# Side-chain swaps in a minibinder against a Flavonifractor protein

The target is a peptidoglycan binding-like domain-containing protein from Flavonifractor.

Target sequence: MYDWTPIPPGGRSAALQPAQAMFLELSQVLNGPQPGPVDGRHSGTSIQNVLWLQRMLGQAQTGVLDGPLFFRLAHLHRLCRRCGGT

Starting binder sequence: HNNSFFSSEKAQVKLLILLFKDMAEDFEELIEELGGGRKEKAEEILREFIKLINKAERKFRRMGNISISDFKELFDELFDKSDELFDIVFQ

In silico complex, binder last:
Amino acid sequence: MYDWTPIPPGGRSAALQPAQAMFLELSQVLNGPQPGPVDGRHSGTSIQNVLWLQRMLGQAQTGVLDGPLFFRLAHLHRLCRRCGGT
Amino acid sequence: HNNSFFSSEKAQVKLLILLFKDMAEDFEELIEELGGGRKEKAEEILREFIKLINKAERKFRRMGNISISDFKELFDELFDKSDELFDIVFQ
Repeated sequence: MYDWTPIPPGGRSAALQPAQAMFLELSQVLNGPQPGPVDGRHSGTSIQNVLWLQRMLGQAQTGVLDGPLFFRLAHLHRLCRRCGGT
Repeated sequence: HNNSFFSSEKAQVKLLILLFKDMAEDFEELIEELGGGRKEKAEEILREFIKLINKAERKFRRMGNISISDFKELFDELFDKSDELFDIVFQ
């Protein structure tokens, strides 16, 4: 399983790319997430999408992507794929 | 204006309940790979996690008007339990 090092705003990590890809797909079916590059840079739209996810989940809006938040994102992404993006 | 407000909060509550159920399914599988006291501790927390999900579902089905604030305490507990499970499983 992933040994997730938290990615703070302004950080850079290849591990961010799967999350950015999930946010890109979510942006096509949900109004909150925005399309952005899948480049491993945690800036701009990447930060905005993590803040949106934290807000939607009712969590502290730190902009930090950590293991538990990534796990929740993956489950949300899976649910949206199963329901045709609903 | 009227339908979008209630539909949005009801949809958000339903989505969170489904998210927790999806997570519980994965935790069941992941916990089976653990051994000893670590597994026993995780199973105890998972039972409480599932009880909270069921409580949230029953509340959702019984309420006529759905507000996210009515579920805040339950969802806070669910997130806390999921963090505990995550830490045990993915140490």

All structures and outcomes described here are computed predictions, and none comes from an experiment.

## Asp22→Arg/Phe27→Asp

In the binder's first helix, Asp22 hydrogen-bonds to target His75, touches Leu79 and forms a salt bridge with Arg78, while Phe27 rests against target Phe71. With both replaced, the modelled interaction gets much weaker, and the starting design remains the incumbent. No reliable pose emerges. Probably the new arginine repels target Arg78, the new aspartate suits an aromatic neighbour poorly, or both.

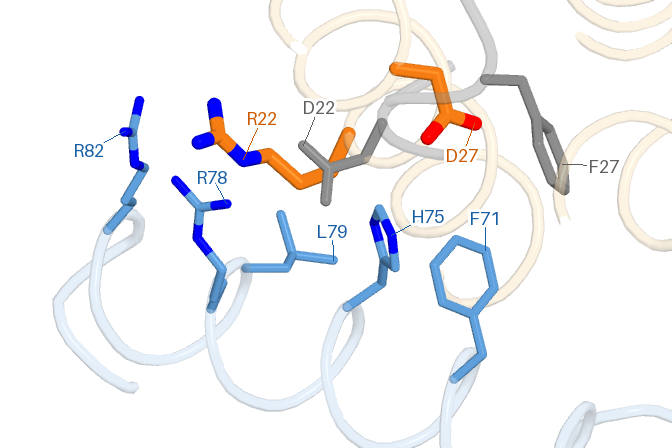
Asp22→Arg/Phe27→Asp with target Phe71, His75 and Arg78, showing old side chains in gray, new ones in orange and target residues in blue. Dashes in these pictures mark polar contacts in a single prediction; the discussion ignores those that don't recur across predictions.

## Met23→Tyr/Asp26→Lys

Binder Met23 lies against target Phe71, Arg72 and His75, and Asp26 bonds with target His75 and Arg78. The mutant is predicted to bind far worse and is dropped. Its placement is uncertain, but a rigid ring may not fit where methionine bends, and lysine brings positive charge toward an arginine.

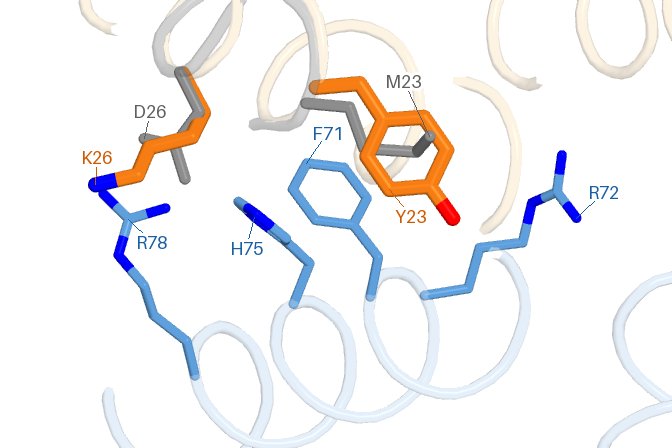
Met23→Tyr/Asp26→Lys beside target Phe71, Arg72, His75 and Arg78.

## Leu19→Phe/Asp22→Glu

Binder Leu19 nestles among target His75, Leu76 and Leu79, one turn from Asp22 and its salt bridge. Although both swaps are chemically conservative, the modelled interaction weakens sharply and the incumbent stays. The model cannot settle on a pose. Both side chains grow, so crowding is a plausible cause.

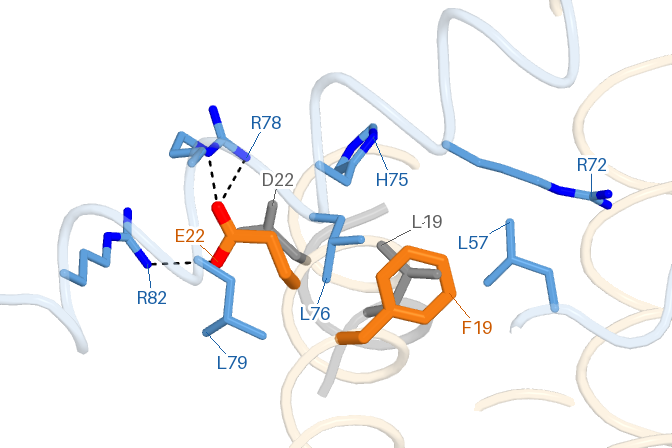
Leu19→Phe/Asp22→Glu near target His75, Leu76, Arg78 and Leu79.

## Phe79→Ser/Phe86→Gln

In the binder's third helix, Phe79 touches target Leu57 and Arg72, making a backbone hydrogen bond with the latter, and Phe86 covers target Gly67, Pro68 and Phe71. Predicted binding is far worse, so neither swap is kept. No dependable complex forms in the model, probably because polar side chains cannot replace so much hydrophobic surface.

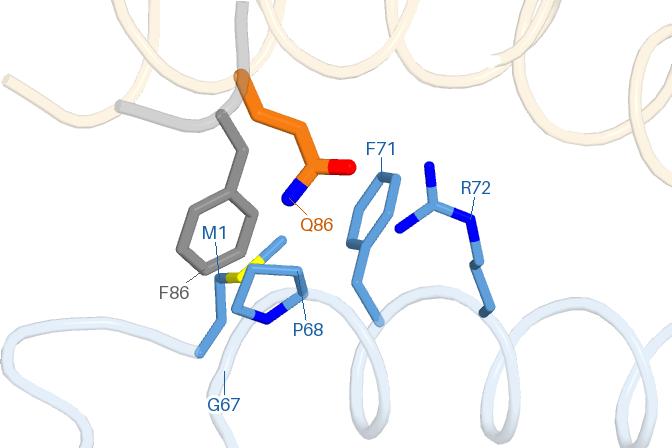
Phe86→Gln with target Gly67, Pro68 and Phe71.

## Leu15→Glu/Phe90→Tyr

Binder Leu15 contacts target Met56 and Leu76, and Phe90, near the binder's end, meets target Phe71. The modelled interaction gets weaker, and the incumbent holds. Glu15 only grazes target Leu79. Tyr90 keeps Phe71 and adds target Met1 and Tyr2, while binder Phe5 reaches target Leu76, Leu79 and Cys80. These gains apparently fail to offset a charge in place of a well-seated leucine, though the tyrosine may also carry a cost.

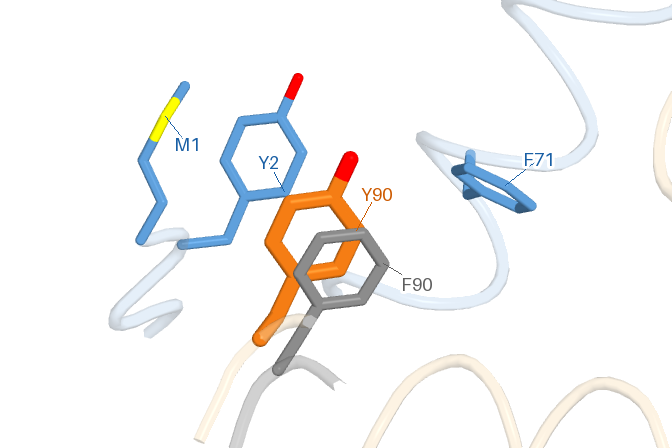
Phe90→Tyr with target Met1, Tyr2 and Phe71.

## Ser82→Ala/Phe90→Gln

Binder Ser82 hydrogen-bonds to target Arg72, and Phe90 leans on target Phe71. This mutant is predicted to bind worse and is set aside. Ala82 makes no lasting contact, and Gln90 leaves Phe71 for target Tyr2, bonding to its backbone. The new bond seems a poor trade for the serine's bond and the aromatic contact.

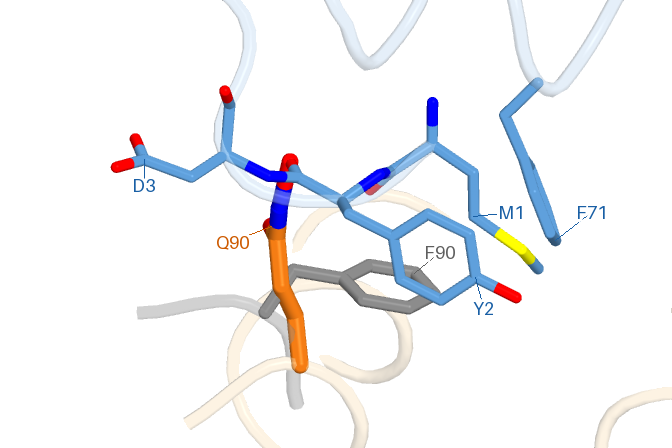
Ser82→Ala/Phe90→Gln, shown at position 90 with target Met1, Tyr2, Asp3 and Phe71.

## Met23→Asp/Phe27→Val

Binder Met23 and Phe27 both press against target Phe71, with the methionine also reaching Arg72 and His75. A much weaker modelled interaction leaves the incumbent in place. The pose is unresolved, but two shorter side chains, one of them charged, would probably leave target Phe71 poorly covered.

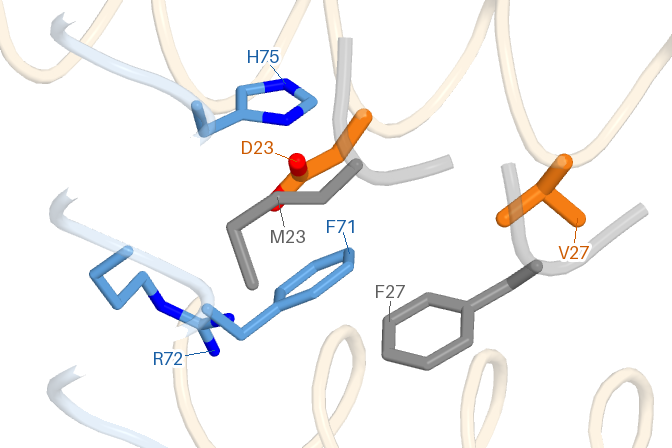
Met23→Asp/Phe27→Val facing target Phe71, Arg72 and His75.

## Phe27→Tyr/Phe90→Ala

Binder Phe27 and Phe90 approach target Phe71 from different helices. The mutant is predicted to bind much worse and goes no further. It has no trustworthy pose. Alanine removes one ring and tyrosine adds a hydroxyl to the other, and either change could spoil the nonpolar enclosure.

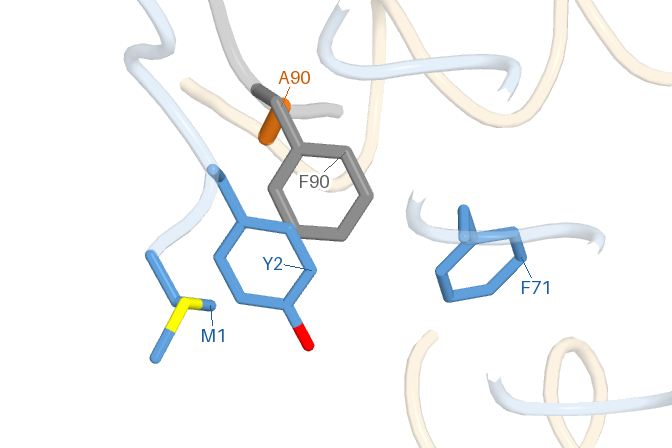
Phe90→Ala near target Met1, Tyr2 and Phe71.

## Asp26→Trp/Phe79→Glu

Binder Asp26 pairs with target His75 and Arg78, while Phe79 lies across target Leu57 and Arg72. The modelled interaction becomes far weaker, and the incumbent is unchanged. No convincing pose is found. Tryptophan may be too bulky here, and glutamate, though it could attract Arg72, would be a poor neighbour for Leu57.

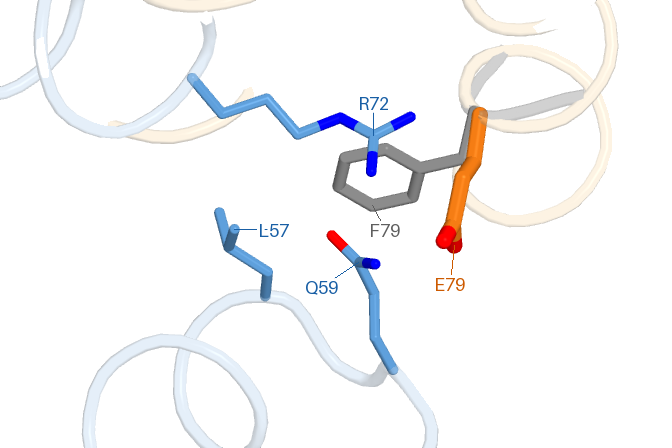
Phe79→Glu, laid onto the earlier design's pose, with target Leu57, Gln59 and Arg72.

## Leu16→Pro/Asp26→Tyr

Binder Leu16 touches target Leu57 from within the first helix, and Asp26 engages target His75 and Arg78. Binding is predicted to be far worse, and the pair is discarded. The model cannot place the mutant with confidence. Proline lacks the backbone NH that a helix needs and may distort it, which obscures any effect of the tyrosine.

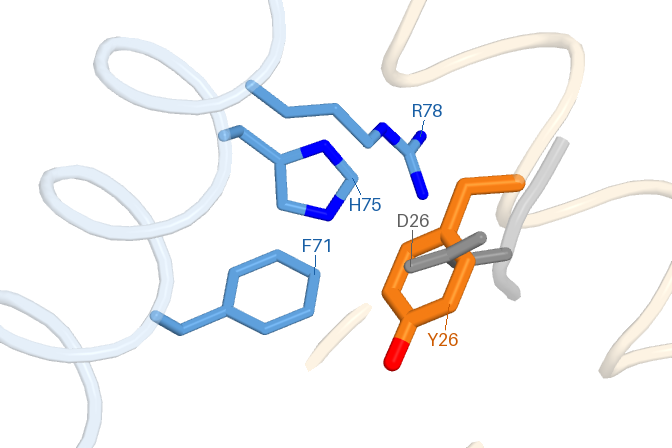
Asp26→Tyr with target Phe71, His75 and Arg78.

## Met23→His/Asp83→Tyr

Binder Met23 spans target Phe71, Arg72 and His75, and Asp83 forms a salt bridge with that same arginine. Here the modelled interaction gets much weaker, so the starting design stays. The binding arrangement is uncertain. Every mutant replacing Met23 has fared badly, suggesting a need for its flexible, nonpolar chain, although each carried a second swap.

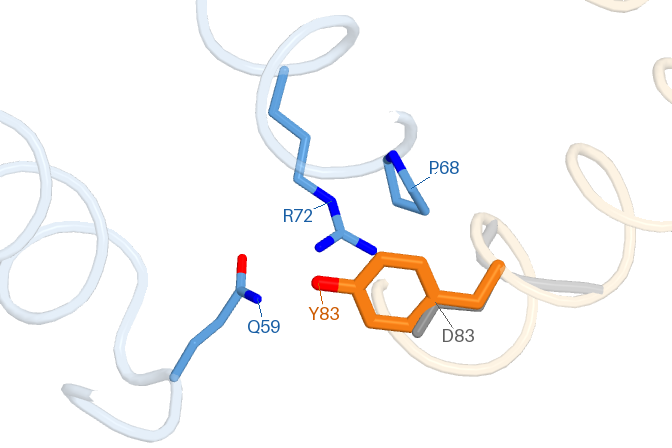
Asp83→Tyr, laid onto the earlier design's pose, with target Gln59, Pro68 and Arg72.

## Lys51→Arg/Asp83→Asn

Lys51, in the binder's second helix, has no stable contact with the target, whereas Asp83 pairs with target Arg72. The mutant is predicted to bind better and becomes the incumbent, carrying both swaps forward. Asn83 hydrogen-bonds to Arg72, Arg51 stays off the interface, and binder Leu18 loses contact with target Leu79. The salt bridge is evidently dispensable. A neutral amide may be cheaper to strip of water, but neither swap can be credited alone.

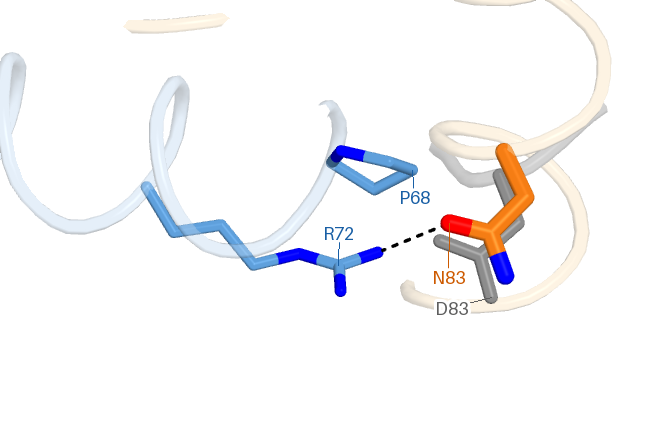
Asp83→Asn with target Pro68 and Arg72.

## Gln12→Arg/Phe86→Tyr

Binder Gln12 touches target Met56 and bonds to its backbone, and Phe86 now contacts target Trp4 as well as Gly67, Pro68 and Phe71. The modelled interaction gets weaker, and neither swap is retained. Arg12 bonds to the backbones of target Arg55 and Met56, and binder Leu18 regains target Leu79. However, Tyr86 loses Trp4, and the backbone bond between binder Phe79 and target Arg72 disappears. The hydroxyl may be nudging the third helix out of position.

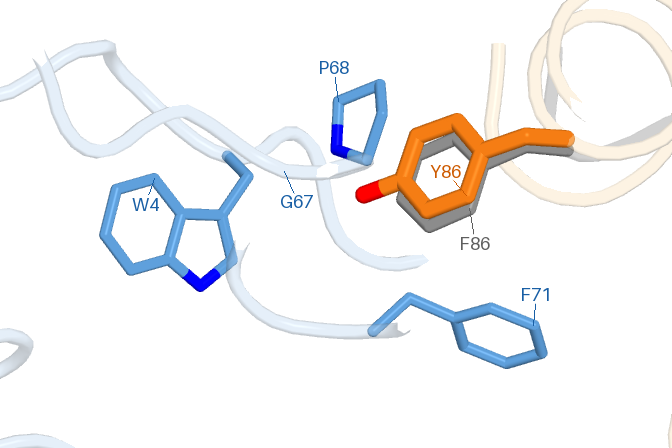
Phe86→Tyr among target Trp4, Gly67, Pro68 and Phe71.

## Asp26→Thr/Asp87→Tyr

Binder Asp26 holds target His75 and Arg78, while Asp87 makes no persistent contact. The modelled interaction gets stronger, and this mutant takes over as the incumbent. Thr26 hydrogen-bonds to both of the aspartate's partners and also touches target Phe71. Tyr87 and Asn83 both reach target Pro68, though binder Asp22 loses its hydrogen bond to target His75. Threonine's compact mix of hydroxyl and methyl may suit a spot where longer or bulkier residues did not, and aromatic rings often stack well on proline.

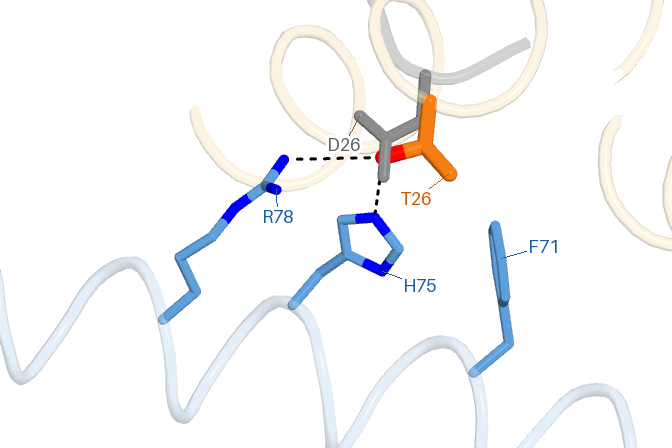
Asp26→Thr with target Phe71, His75 and Arg78.

## Leu19→Met/Phe27→Leu

Binder Leu19 sits against target His75, Leu76 and Leu79, and Phe27 against target Phe71. Predicted binding is essentially unchanged, so the incumbent stands. Met19 keeps Leu76 but otherwise shifts to target Leu57 and Arg72, while Leu27 still meets Phe71. The hydrogen bond to target His75 passes from binder Thr26 to Asp22. Both positions seem to accept another nonpolar side chain of comparable reach, unless opposing effects cancel.

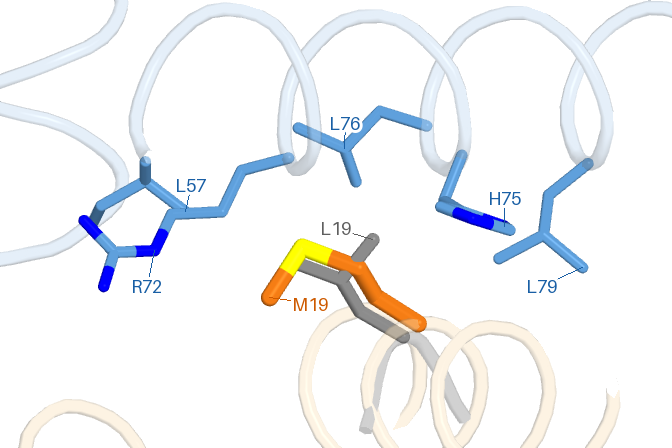
Leu19→Met among target Leu57, Arg72, His75, Leu76 and Leu79.

## Ser82→Ala/Phe90→Trp

Binder Ser82 supplies a hydrogen bond to target Arg72, and Phe90 borders target Phe71. The mutant is predicted to bind far worse and is not kept. Ala82 merely brushes Arg72, and Trp90 leaves Phe71 for target Met1, although binder Asp22 recovers its bond to target His75. The same two contacts were lost with Ser82→Ala/Phe90→Gln, suggesting that at least one matters.

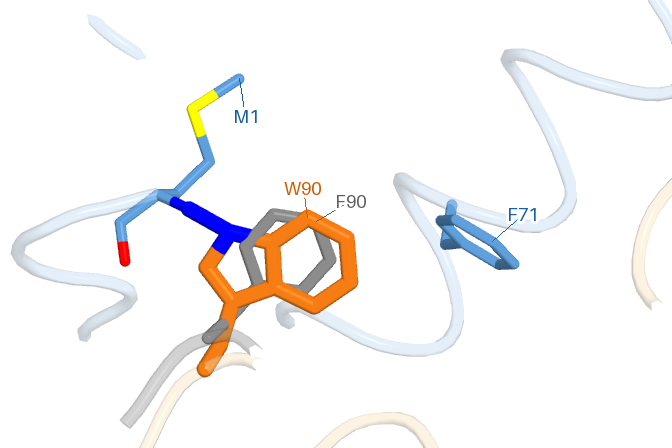
Phe90→Trp with target Met1 and Phe71.

## Phe27→Tyr/Phe86→Leu

Binder Phe27 and Phe86 share target Phe71, and Phe86 also covers Gly67 and Pro68. The modelled interaction weakens greatly, and the incumbent remains. Both new residues still touch Phe71, but Leu86 misses Gly67. Binder Asn83 lets go of target Pro68, binder Phe6 loses target Met56, and binder Asp22 trades close packing on target His75 for a hydrogen bond. Leucine may cover this patch less well than a flat ring, but Tyr27 is also suspect, having appeared in two poor mutants.

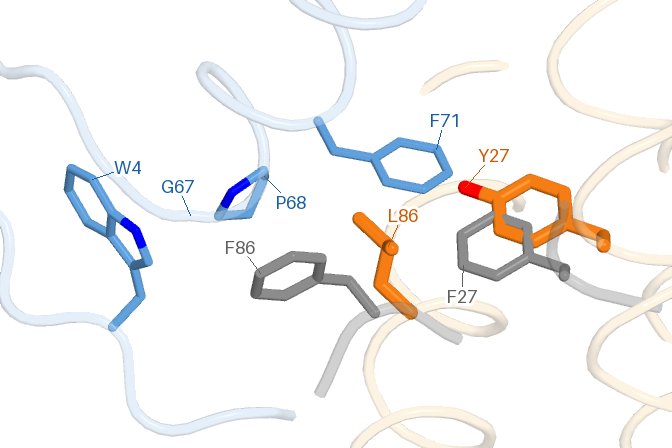
Phe27→Tyr/Phe86→Leu with target Trp4, Gly67, Pro68 and Phe71.

## Gln12→His/Leu46→Phe

Binder Gln12 hydrogen-bonds to the backbone of target Met56, and Leu46, in the second helix, has no regular contact with the target. This mutant is predicted to bind better, and both swaps enter the new incumbent. His12 keeps the backbone bond and lays its ring against Met56. Binder Glu25 gains a salt bridge with target Arg78, and binder Asp22 hydrogen-bonds to target His75 instead of resting on it. Histidine may help by combining a polar bond with a flat surface, while any contribution from Phe46, still off the interface, would be indirect.

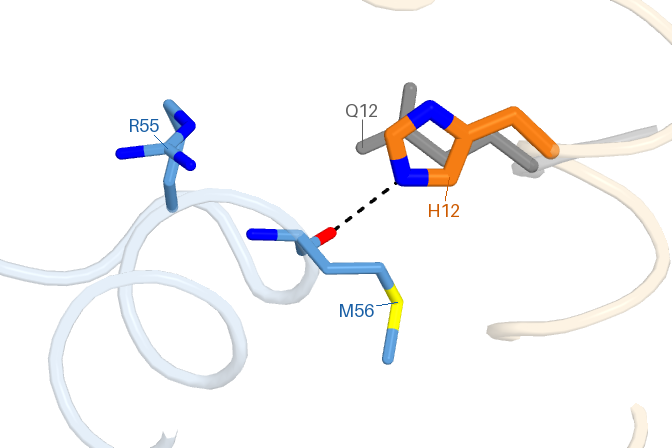
Gln12→His with target Arg55 and Met56.

## Glu9→Asp/Leu78→Ala

Neither Glu9, in the binder's first helix, nor Leu78, in its third, keeps contact with the target. The modelled interaction stays about as strong, and the incumbent is retained. The new residues also stay clear of the target, which probably explains the indifference.

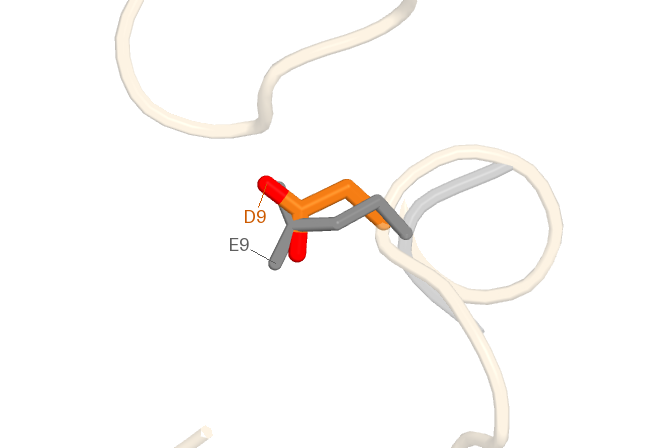
Glu9→Asp, with no target residue close enough to be drawn.

## The final design

The best design carries Gln12→His/Asp26→Thr/Leu46→Phe/Lys51→Arg/Asp83→Asn/Asp87→Tyr. It is predicted to bind far better than the starting design, with a confidently modelled interface.

Final binder sequence: HNNSFFSSEKAHVKLLILLFKDMAETFEELIEELGGGRKEKAEEIFREFIRLINKAERKFRRMGNISISDFKELFDELFDKSNELFYIVFQ

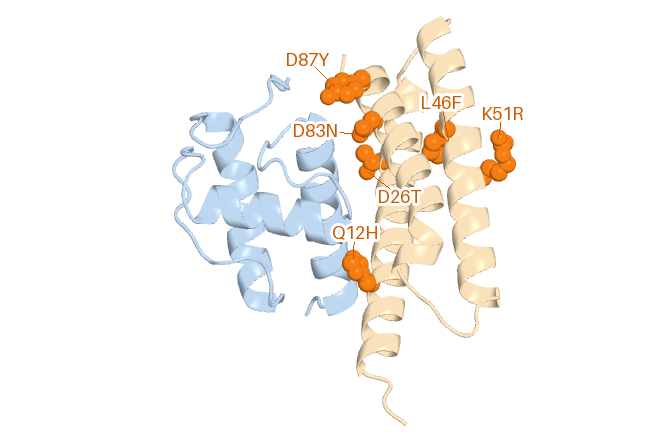
The final complex, with the target in pale blue, the binder in pale orange and side chains that differ from the start as orange spheres.

## What the predictions favor

The binder's first and third helices carry the interface. Because every mutant combines two swaps, preferences at single positions are inferences.

The predictions favor a nonpolar enclosure for target Phe71, built from binder Met23, Phe27, Phe86 and Phe90, with leucine apparently tolerated at 27. Phe86 also covers target Gly67 and Pro68, and Tyr87 adds to the cover on Pro68. Binder Leu15, Leu16, Leu18, Leu19 and Phe79 provide hydrophobic partners for target Leu57, Leu76 and Leu79, and methionine seems acceptable at 19.

The polar sites favor matched hydrogen bonds, with negative charge in selected places. Binder Asp22 and Glu25 pair with target Arg78 and Arg82, while neutral Ser82 and Asn83 serve target Arg72. Compact Thr26 joins Asp22 in bonding to target His75, and His12 offers target Met56 both a ring and a backbone hydrogen bond.

The predictions argue against charged or polar replacements in the hydrophobic patches, even tyrosine for phenylalanine at binder positions 27, 86 and 90. They also disfavor positive charge facing target Arg78, large rings at binder positions 19, 23 and 26, proline within the first helix, and giving up target Phe71 for contacts with the target's N-terminus.